Side-chain changes in a minibinder against an Acinetobacter TauD/TfdA-like protein

The starting design was a 63-residue minibinder modelled against an exposed strand of a TauD/TfdA-like domain-containing protein from Acinetobacter. Nothing here was measured; every structure and outcome is a prediction.

Target: MKIKEQIEINGYAFIPKWIPEEKTLNIANFCGEIFSFNNILGYQSIPEVQQLKPKNKSIQPNLYSSHFGLDYFPLHTDLAHWPTPPRYLMLRCIKGCSSVKTHILPFNKILNDLQNLSANRAIFSTRSNNYNNSILLPMTFNTNKNITFYRWDPLFLLPINSVAKDIQAYFKRIEFADQILDFELLNVGDTLIIDNFKNLHGRSEVSSLELSRIIERVYLKKVY

Starting binder: MTSQEIVADLLKDIDESKVQKNPDGIKNKKGDLLQFMVFFDNKLFGIYKDKDGKLYPELLEEY

The predicted pose of the binder on its target:
């Protein structure tokens, strides 16, 4: 399978103008198994296809766009504050713009830094407000016994120990320009599938002239 | 190491002042108060404090 092989090798797959008239849900079901939100207490209302539009800050406090608005979205993994994040995300252009980049930084490019910072000892609380008690999350998680993965989010992960504060400081100060891969979701049907366990991703600033940008997102449990 | 042993090791250097504590006075069978929780390796651990003030994990739920 060409898409699965690209993702296994690179951690992502970019398919330009992939059947542009086809609905995002149908593309997602064709290439993978959709990640279910039904298993997350208090969050079952999240739709399988999420439409992402540029927004000014402040109206929806549980969304990245409500905090960052049109500003640069820093590097993160999606749903880092959930106990088990989704494995893959698929981003698909419905209406694009040329000035907005999707940034990808593979974890393997910074693995030595994370090891030098002892990232396996970092632990975070979460900004999630759905429980009376804080559930703490180590930075590392393991969905296979032999593989360690990392989560990171500058908004939703709050450092609880000194190692986690050092991790937070690391991500605040680092320029990744020579290691960052850039993709444009410019044309209808441009599709980017990202391994959420192997990559950080972000988004460049959205110009006020580009407010018509529409991207759809689907989380996938598996890619075929 | 077991998932519980890994969690126990991580507890040694937590800054408790930054952890939102459980307000409801829930106790385990030993009579120790639930302080907070850790989710790791598809398991939810309750974190309790013994008589000496040492944090320790107990498995609450497995997924």
């Amino acid at each position: 399978m060409k898409i699965k092989e690209q993702i296994e090798i690179n951690g992502y797959a970019f398919i330009p103008k992939w059947i542009p008239e086809e609905k995002t849900l149908n593309i997602a079901n064709f290439c993978g198994e959709i990640f279910s939100f039904n298993n997350i207490l208090g969050y079952q209302s999240i739709p399988e296809v999420q439409q992402l539009k540029p927004k000014n800050k402040s109206i929806q406090p549980n969304l990245y766009s409500s905090h960052f608005g049109l500003d640069y979205f820093p590097l993160h993994t999606d749903l880092a504050h959930w106990p088990t994040p989704p494995r893959y995300l698929m981003l698909r252009c419905i209406k694009g713009c040329s000035s907005v980049k999707t940034h990808i930084l593979p974890f393997n490019k910074i693995l030595n830094d994370l090891q030098n910072l002892s990232a396996n000892r970092a632990i975070f609380s979460t900004r999630s407000n759905n429980y009376n008690n804080s559930i703490l999350l180590p930075m590392t998680f393991n969905t296979n016994k032999n593989i360690t993965f990392y989560r990171w989010d500058p908004l939703f992960l709050l450092p609880i120990n000194s190692v986690a504060k050092d991790i937070q400081a690391y991500f605040k100060r680092i320029e990744f320009a020579d290691q960052i891969l850039d993709f444009e979701l410019l044309n209808v049907g441009d599709t980017l599938i990202i391994d959420n366990f192997k990559n950080l991703h972000g988004r460049s600033e959205v110009s006020s002239l580009e407010l018509s940008r529409i991207i759809e997102r689907v989380y996938l449990k598996k890619v075929y | 190491m077991t998932s519980q042993e890994i969690v126990a090791d991580l507890l040694k250097d937590i800054d408790e002042s930054k952890v939102q504590k459980n307000p409801d006075g829930i106790k385990n069978k030993k009579g120790d108060l639930l302080q907070f929780m850790v989710f790791f390796d598809n398991k939810l651990f309750g974190i309790y404090k013994d008589k000496d003030g040492k944090l320790y994990p107990e498995l609450l739920e497995e997924y």

The binder's first strand paired with the target, with backbone hydrogen bonds from M37 to target S134 and L136, and from F39 to target L136. Binder L10, I14, V19, F36, V38 and F40 covered a hydrophobic patch formed by target I123, L136, P138 and I160, while F39 rested on target P83. From the binder's first helix, D9 and D13 made salt bridges to target R121. In the loop after it, the D15 backbone bonded to target I160, and K18 lay near target K165.

Each trial modified the template, meaning the best binder up to that point.

1. P23Q/F36Y/V38D likely made a looser binder than the starting design, which remained the template. V38 had sat against target I123, L136 and P138, F36 against L136, and P23 had only grazed target N132. The variant could not be placed reliably. Burying an aspartate in the hydrophobic patch was a plausible cause, though that change was not isolated.

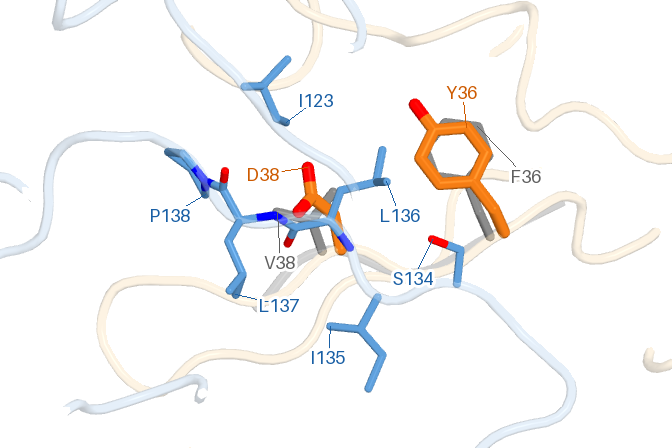
V38D and F36Y laid onto the earlier pose near target I123, L136 and P138, with old side chains gray, new ones orange and target residues blue. In every panel, a dashed line is a polar contact in that particular model; the text goes by what most predictions agree on, which may be fewer bonds.

2. For D13E/N22T/F39V, the predicted verdict was detrimental. In the template, D13 paired with target R121, N22 lay against target N133, and F39 reached target P83. No dependable pose emerged for the variant. Valine may have been too short to replace the phenylalanine ring, but any of the three could have contributed.

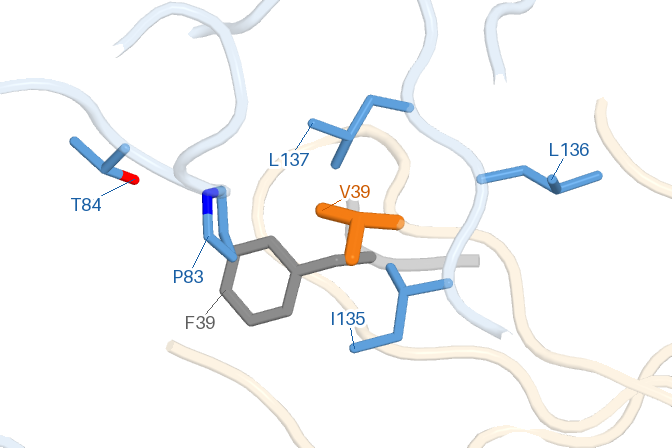
F39V beside target P83, T84 and L136.

3. D9L/L10I/K18Q seemed to do nothing to predicted binding. L9 gave up the bonds to target R121, and binder V38 slipped off target L136. Meanwhile, I10 kept leucine's contacts and added target I123, and Q18 removed a positive charge near target K165. Gains and losses may have cancelled, and the changes were not kept.

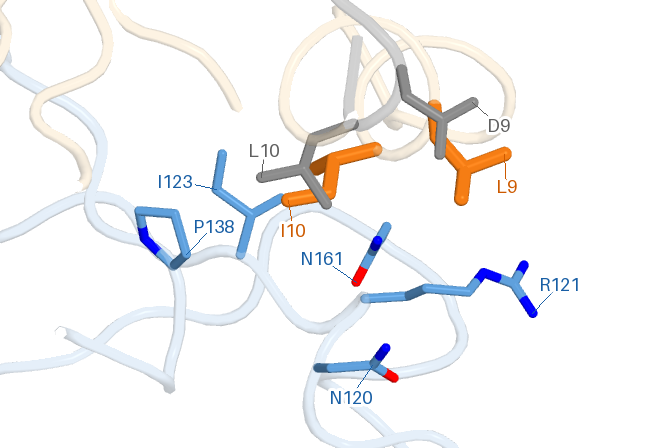
L10I and D9L near target R121, I123 and P138.

4. D13Y/P23G/D24N was predicted to bind neither tighter nor looser, so the template stood. Y13 traded the salt bridge for packing against target R121 and a backbone hydrogen bond to target N161. Positions 23 and 24 lost their faint touch on target N132. The D9 salt bridge also went, as did the contacts of D15 and V19 with target I160; the tyrosine's new contacts perhaps compensated.

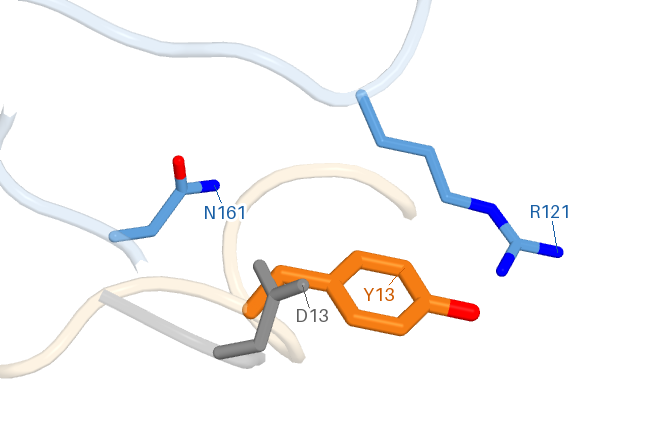
D13Y with target R121 and N161.

5. The computed verdict on K18L/M37Q/V38Y was strongly beneficial, and it became the template. L18 replaced a lysine near target K165 with a hydrophobic side chain against target I160, plausibly turning repulsion into packing. Q37 preserved the strand pairing and the contact with target I135, but not that with N133. Y38 additionally reached target L137, while binder L10 came off target P138. This trial alone could not divide the credit.

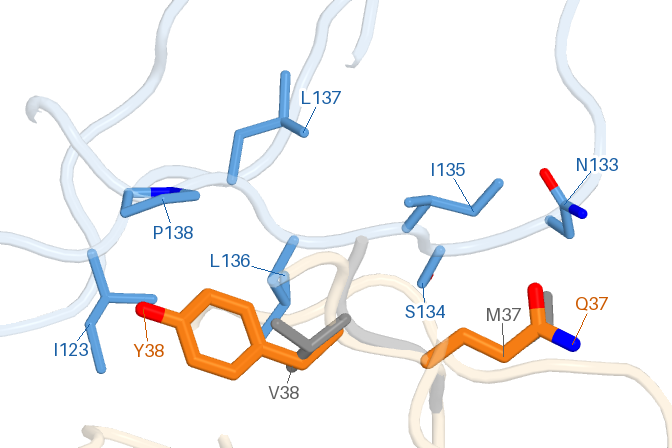
V38Y and M37Q alongside target I123 and N133 through P138.

6. D9Q/L10M/F36W seemed to hurt modelled binding. Q9 lost the salt bridge to target R121, while M10 stayed on that arginine and added target I123. The bulkier W36 held target L136 but lost S134. The losses may have outweighed the methionine's extra reach, and none of the changes went forward.

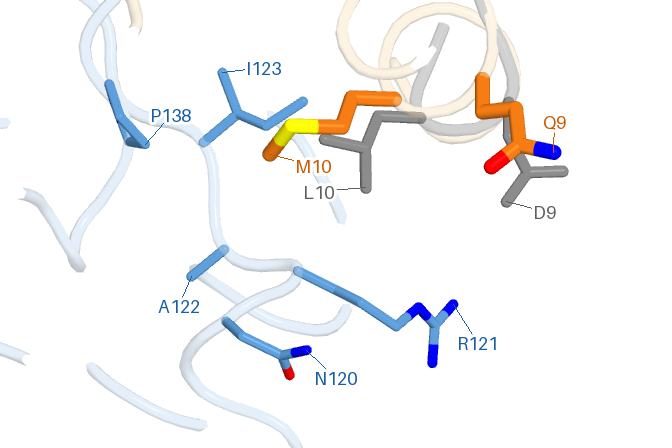
L10M and D9Q near target R121, I123 and P138.

7. D15K likely made a much looser binder. The loop's backbone hydrogen bond to target I160 survived, but the new lysine sat close to target K165. Since this was a single change, repulsion between the two positive charges was the natural reading. Aspartate stayed.

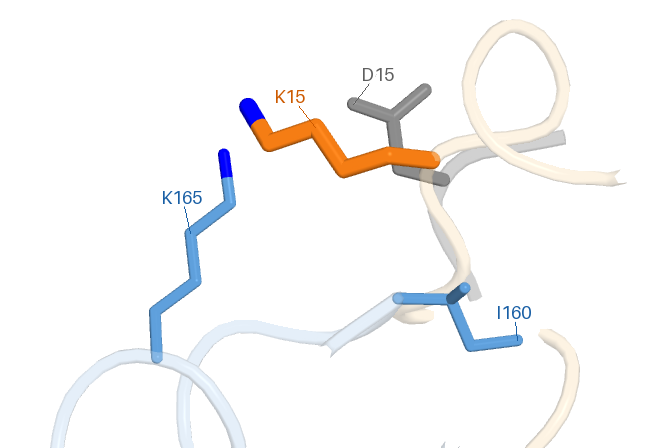
D15K with target I160 and K165.

8. D9R/L18V/Q37K came out as detrimental in the prediction and was dropped. R9 made no lasting contact where aspartate had paired with target R121. V18 still touched target I160 and gained a backbone hydrogen bond to target S125, K37 kept glutamine's contacts, and binder L10 picked up target I123. Extra positive charge may have suited this site poorly, although the changes were not separated.

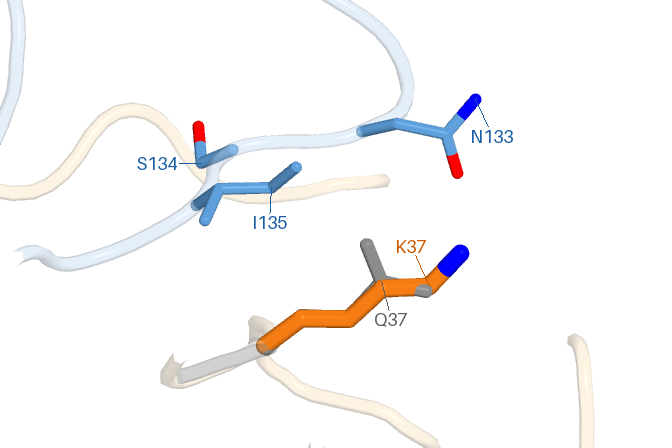
Q37K beside target N133, S134 and I135.

9. Y38V seemed to help predicted binding, and this reversion became the template. Valine touched only target I123 and P138, giving up L136 and L137, and binder F39 also left target L137. However, binder L10 regained target P138, suggesting that the smaller residue let the helix settle. The gain in trial 5 therefore probably came from K18L, M37Q or both.

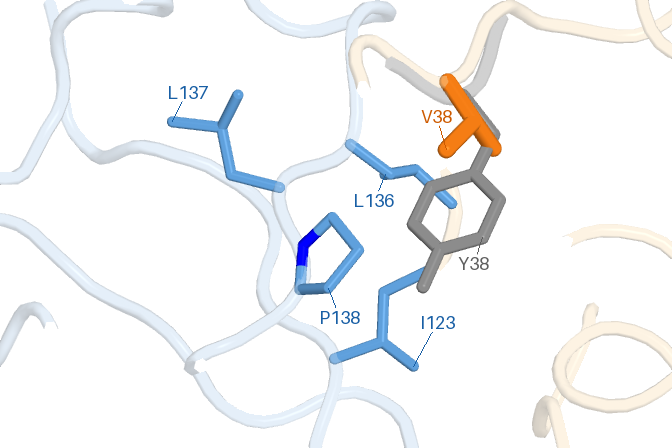
Y38V among target I123, L136, L137 and P138.

10. E61K likely made a tighter binder and was carried forward. Position 61, on the binder's third strand, had no steady contact with the target as either glutamate or lysine. The contacts did not explain the gain.

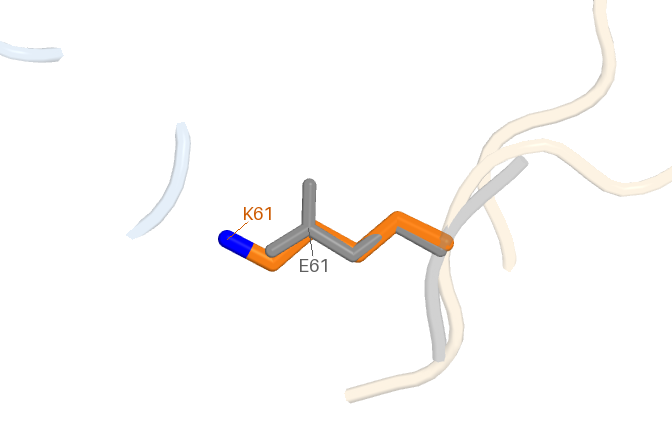
E61K, with no target residue close enough to draw.

11. D9S/Q20A/D41S was computed to be inconsequential and was not adopted. S9 kept the backbone bond to target R121 and replaced the salt bridge with a hydrogen bond. Q20 and A20 both merely brushed target S134, and S41 lost a marginal contact with target N142. A charge at position 9 thus appeared dispensable in this combination.

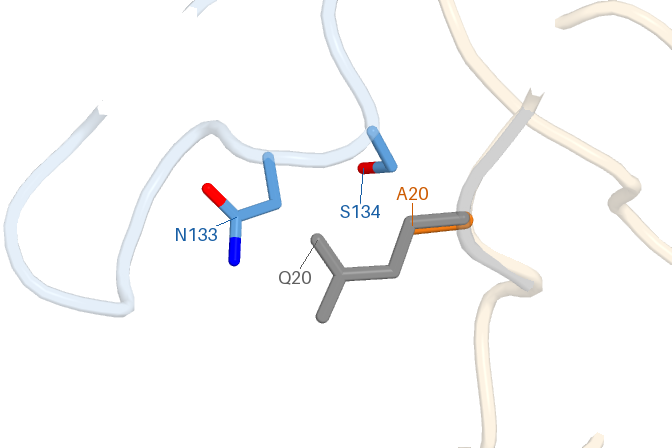
Q20A near target N133 and S134.

12. Y48F seemed to do nothing in the model, so tyrosine stayed. Neither residue at this position on the binder's second strand engaged the target, which fit the lack of effect from removing the hydroxyl.

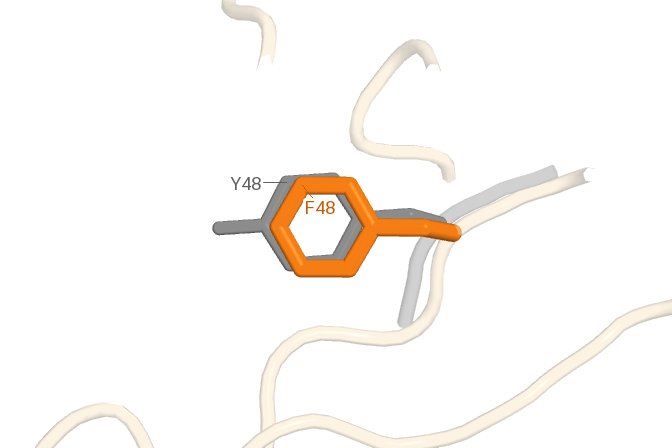
Y48F, with no target residue within drawing range.

13. L10H likely loosened binding relative to the template. Leucine had lain against target R121 and P138. Histidine kept both, added target I123 and hydrogen-bonded to the backbone of target N120. Partly burying a polar ring may have cost more than those additions returned.

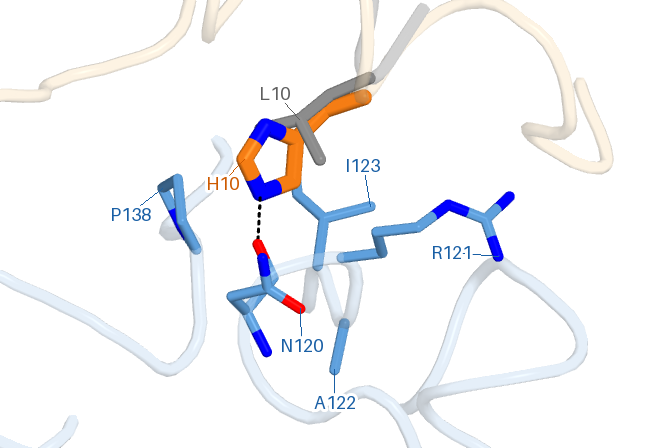
L10H among target N120, R121, I123 and P138.

14. For L10K, the predicted verdict was strongly detrimental. Lysine also bonded to the target N120 backbone and touched P138, but no longer packed against R121. New links from binder D13 to target S162 and from binder D15 to target K165 did not rescue it. Together with histidine, this suggested a preference for a nonpolar residue, with a cation beside the arginine especially costly.

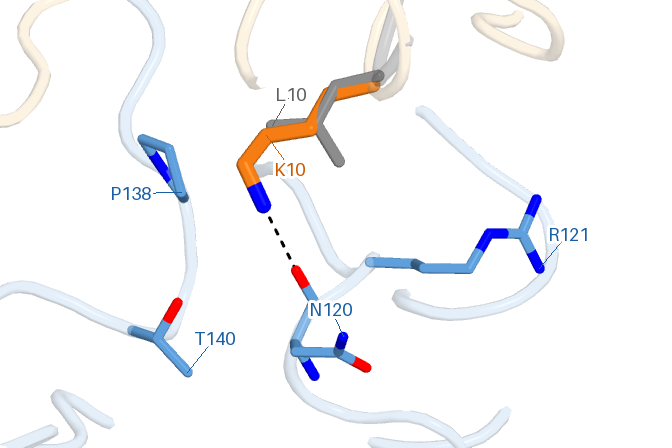
L10K near target N120, R121, P138 and T140.

15. L34E/F36M/F40D seemed to hurt predicted binding badly. Position 34 stayed clear of the target, and M36 held target L136 but lost S134. D40 still lay against target P138, putting a carboxylate where an aromatic ring had covered the proline. That mismatch was a reasonable suspect, but it was not tested alone.

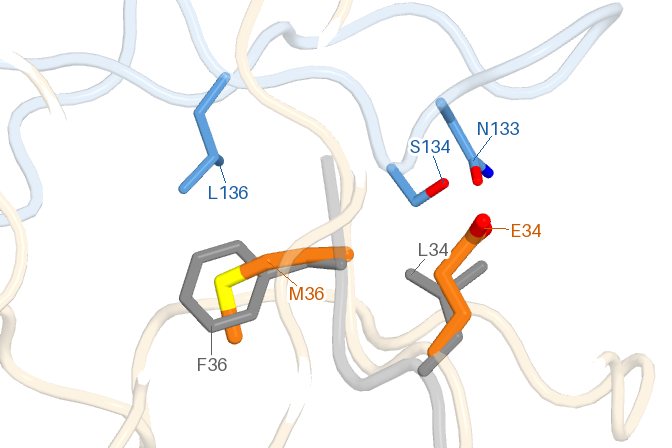
F36M and L34E with target N133, S134 and L136.

16. V38K likely made a far looser binder. Valine had nestled against target I123 and P138, whereas the lysine variant had no trustworthy pose. A long, charged side chain probably could not be accommodated on this hydrophobic patch, in keeping with the aspartate-containing variant of trial 1.

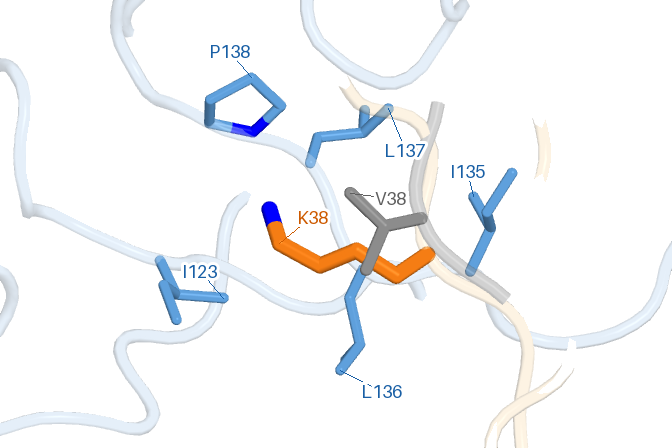
V38K with target I123, L136 and P138.

17. The modelled verdict on V38I/F39L/Y63S was strongly detrimental. I38 touched target L136 instead of I123 and P138. L39 kept its predecessor's contacts and added target L137, and position 63 stayed off the interface. Binder L10 moved from target P138 to I123, binder I14 left target I123, and binder D13 swapped its salt bridge to target R121 for hydrogen bonds to S162. The reshaped strand may have displaced the helix, though no single change could be blamed.

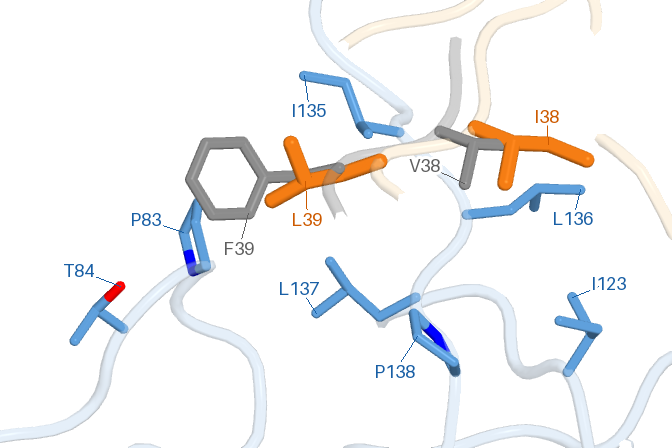
F39L and V38I near target P83, I123, L136 and P138.

The best design was the template from trial 10, carrying K18L/M37Q/E61K. It was predicted to bind far better than the start, with a confidently modelled interface.

Final binder: MTSQEIVADLLKDIDESLVQKNPDGIKNKKGDLLQFQVFFDNKLFGIYKDKDGKLYPELLKEY

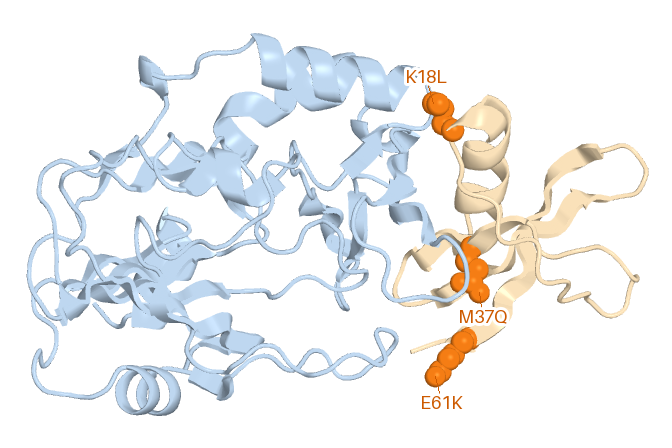
The final complex, with the target pale blue, the binder pale orange and the side chains changed by K18L/M37Q/E61K as orange spheres.

Overall, the predictions favored a binder strand paired through positions 37 and 39 with the backbone of target S134 and L136. At binder position 38, compact valine against target I123 and P138 beat both tyrosine and lysine. Phenylalanines at 36, 39 and 40 covered target L136, P83 and P138, respectively. Every variant that replaced one fared worse, though always alongside other changes.

On the binder's helix and loop, the predictions favored leucine at 10 and aspartate at 15, with hydrophobic I14, L18 and V19 around target I160, although L18's contribution was never separated from Q37's. D9 and D13 complemented target R121, but each could be replaced in some combinations without a net loss. Lysine at 61 helped for reasons the contacts did not reveal. The things to avoid were charged or polar side chains on the hydrophobic patch, even ones that added a hydrogen bond, and positive charges close to target R121 or K165.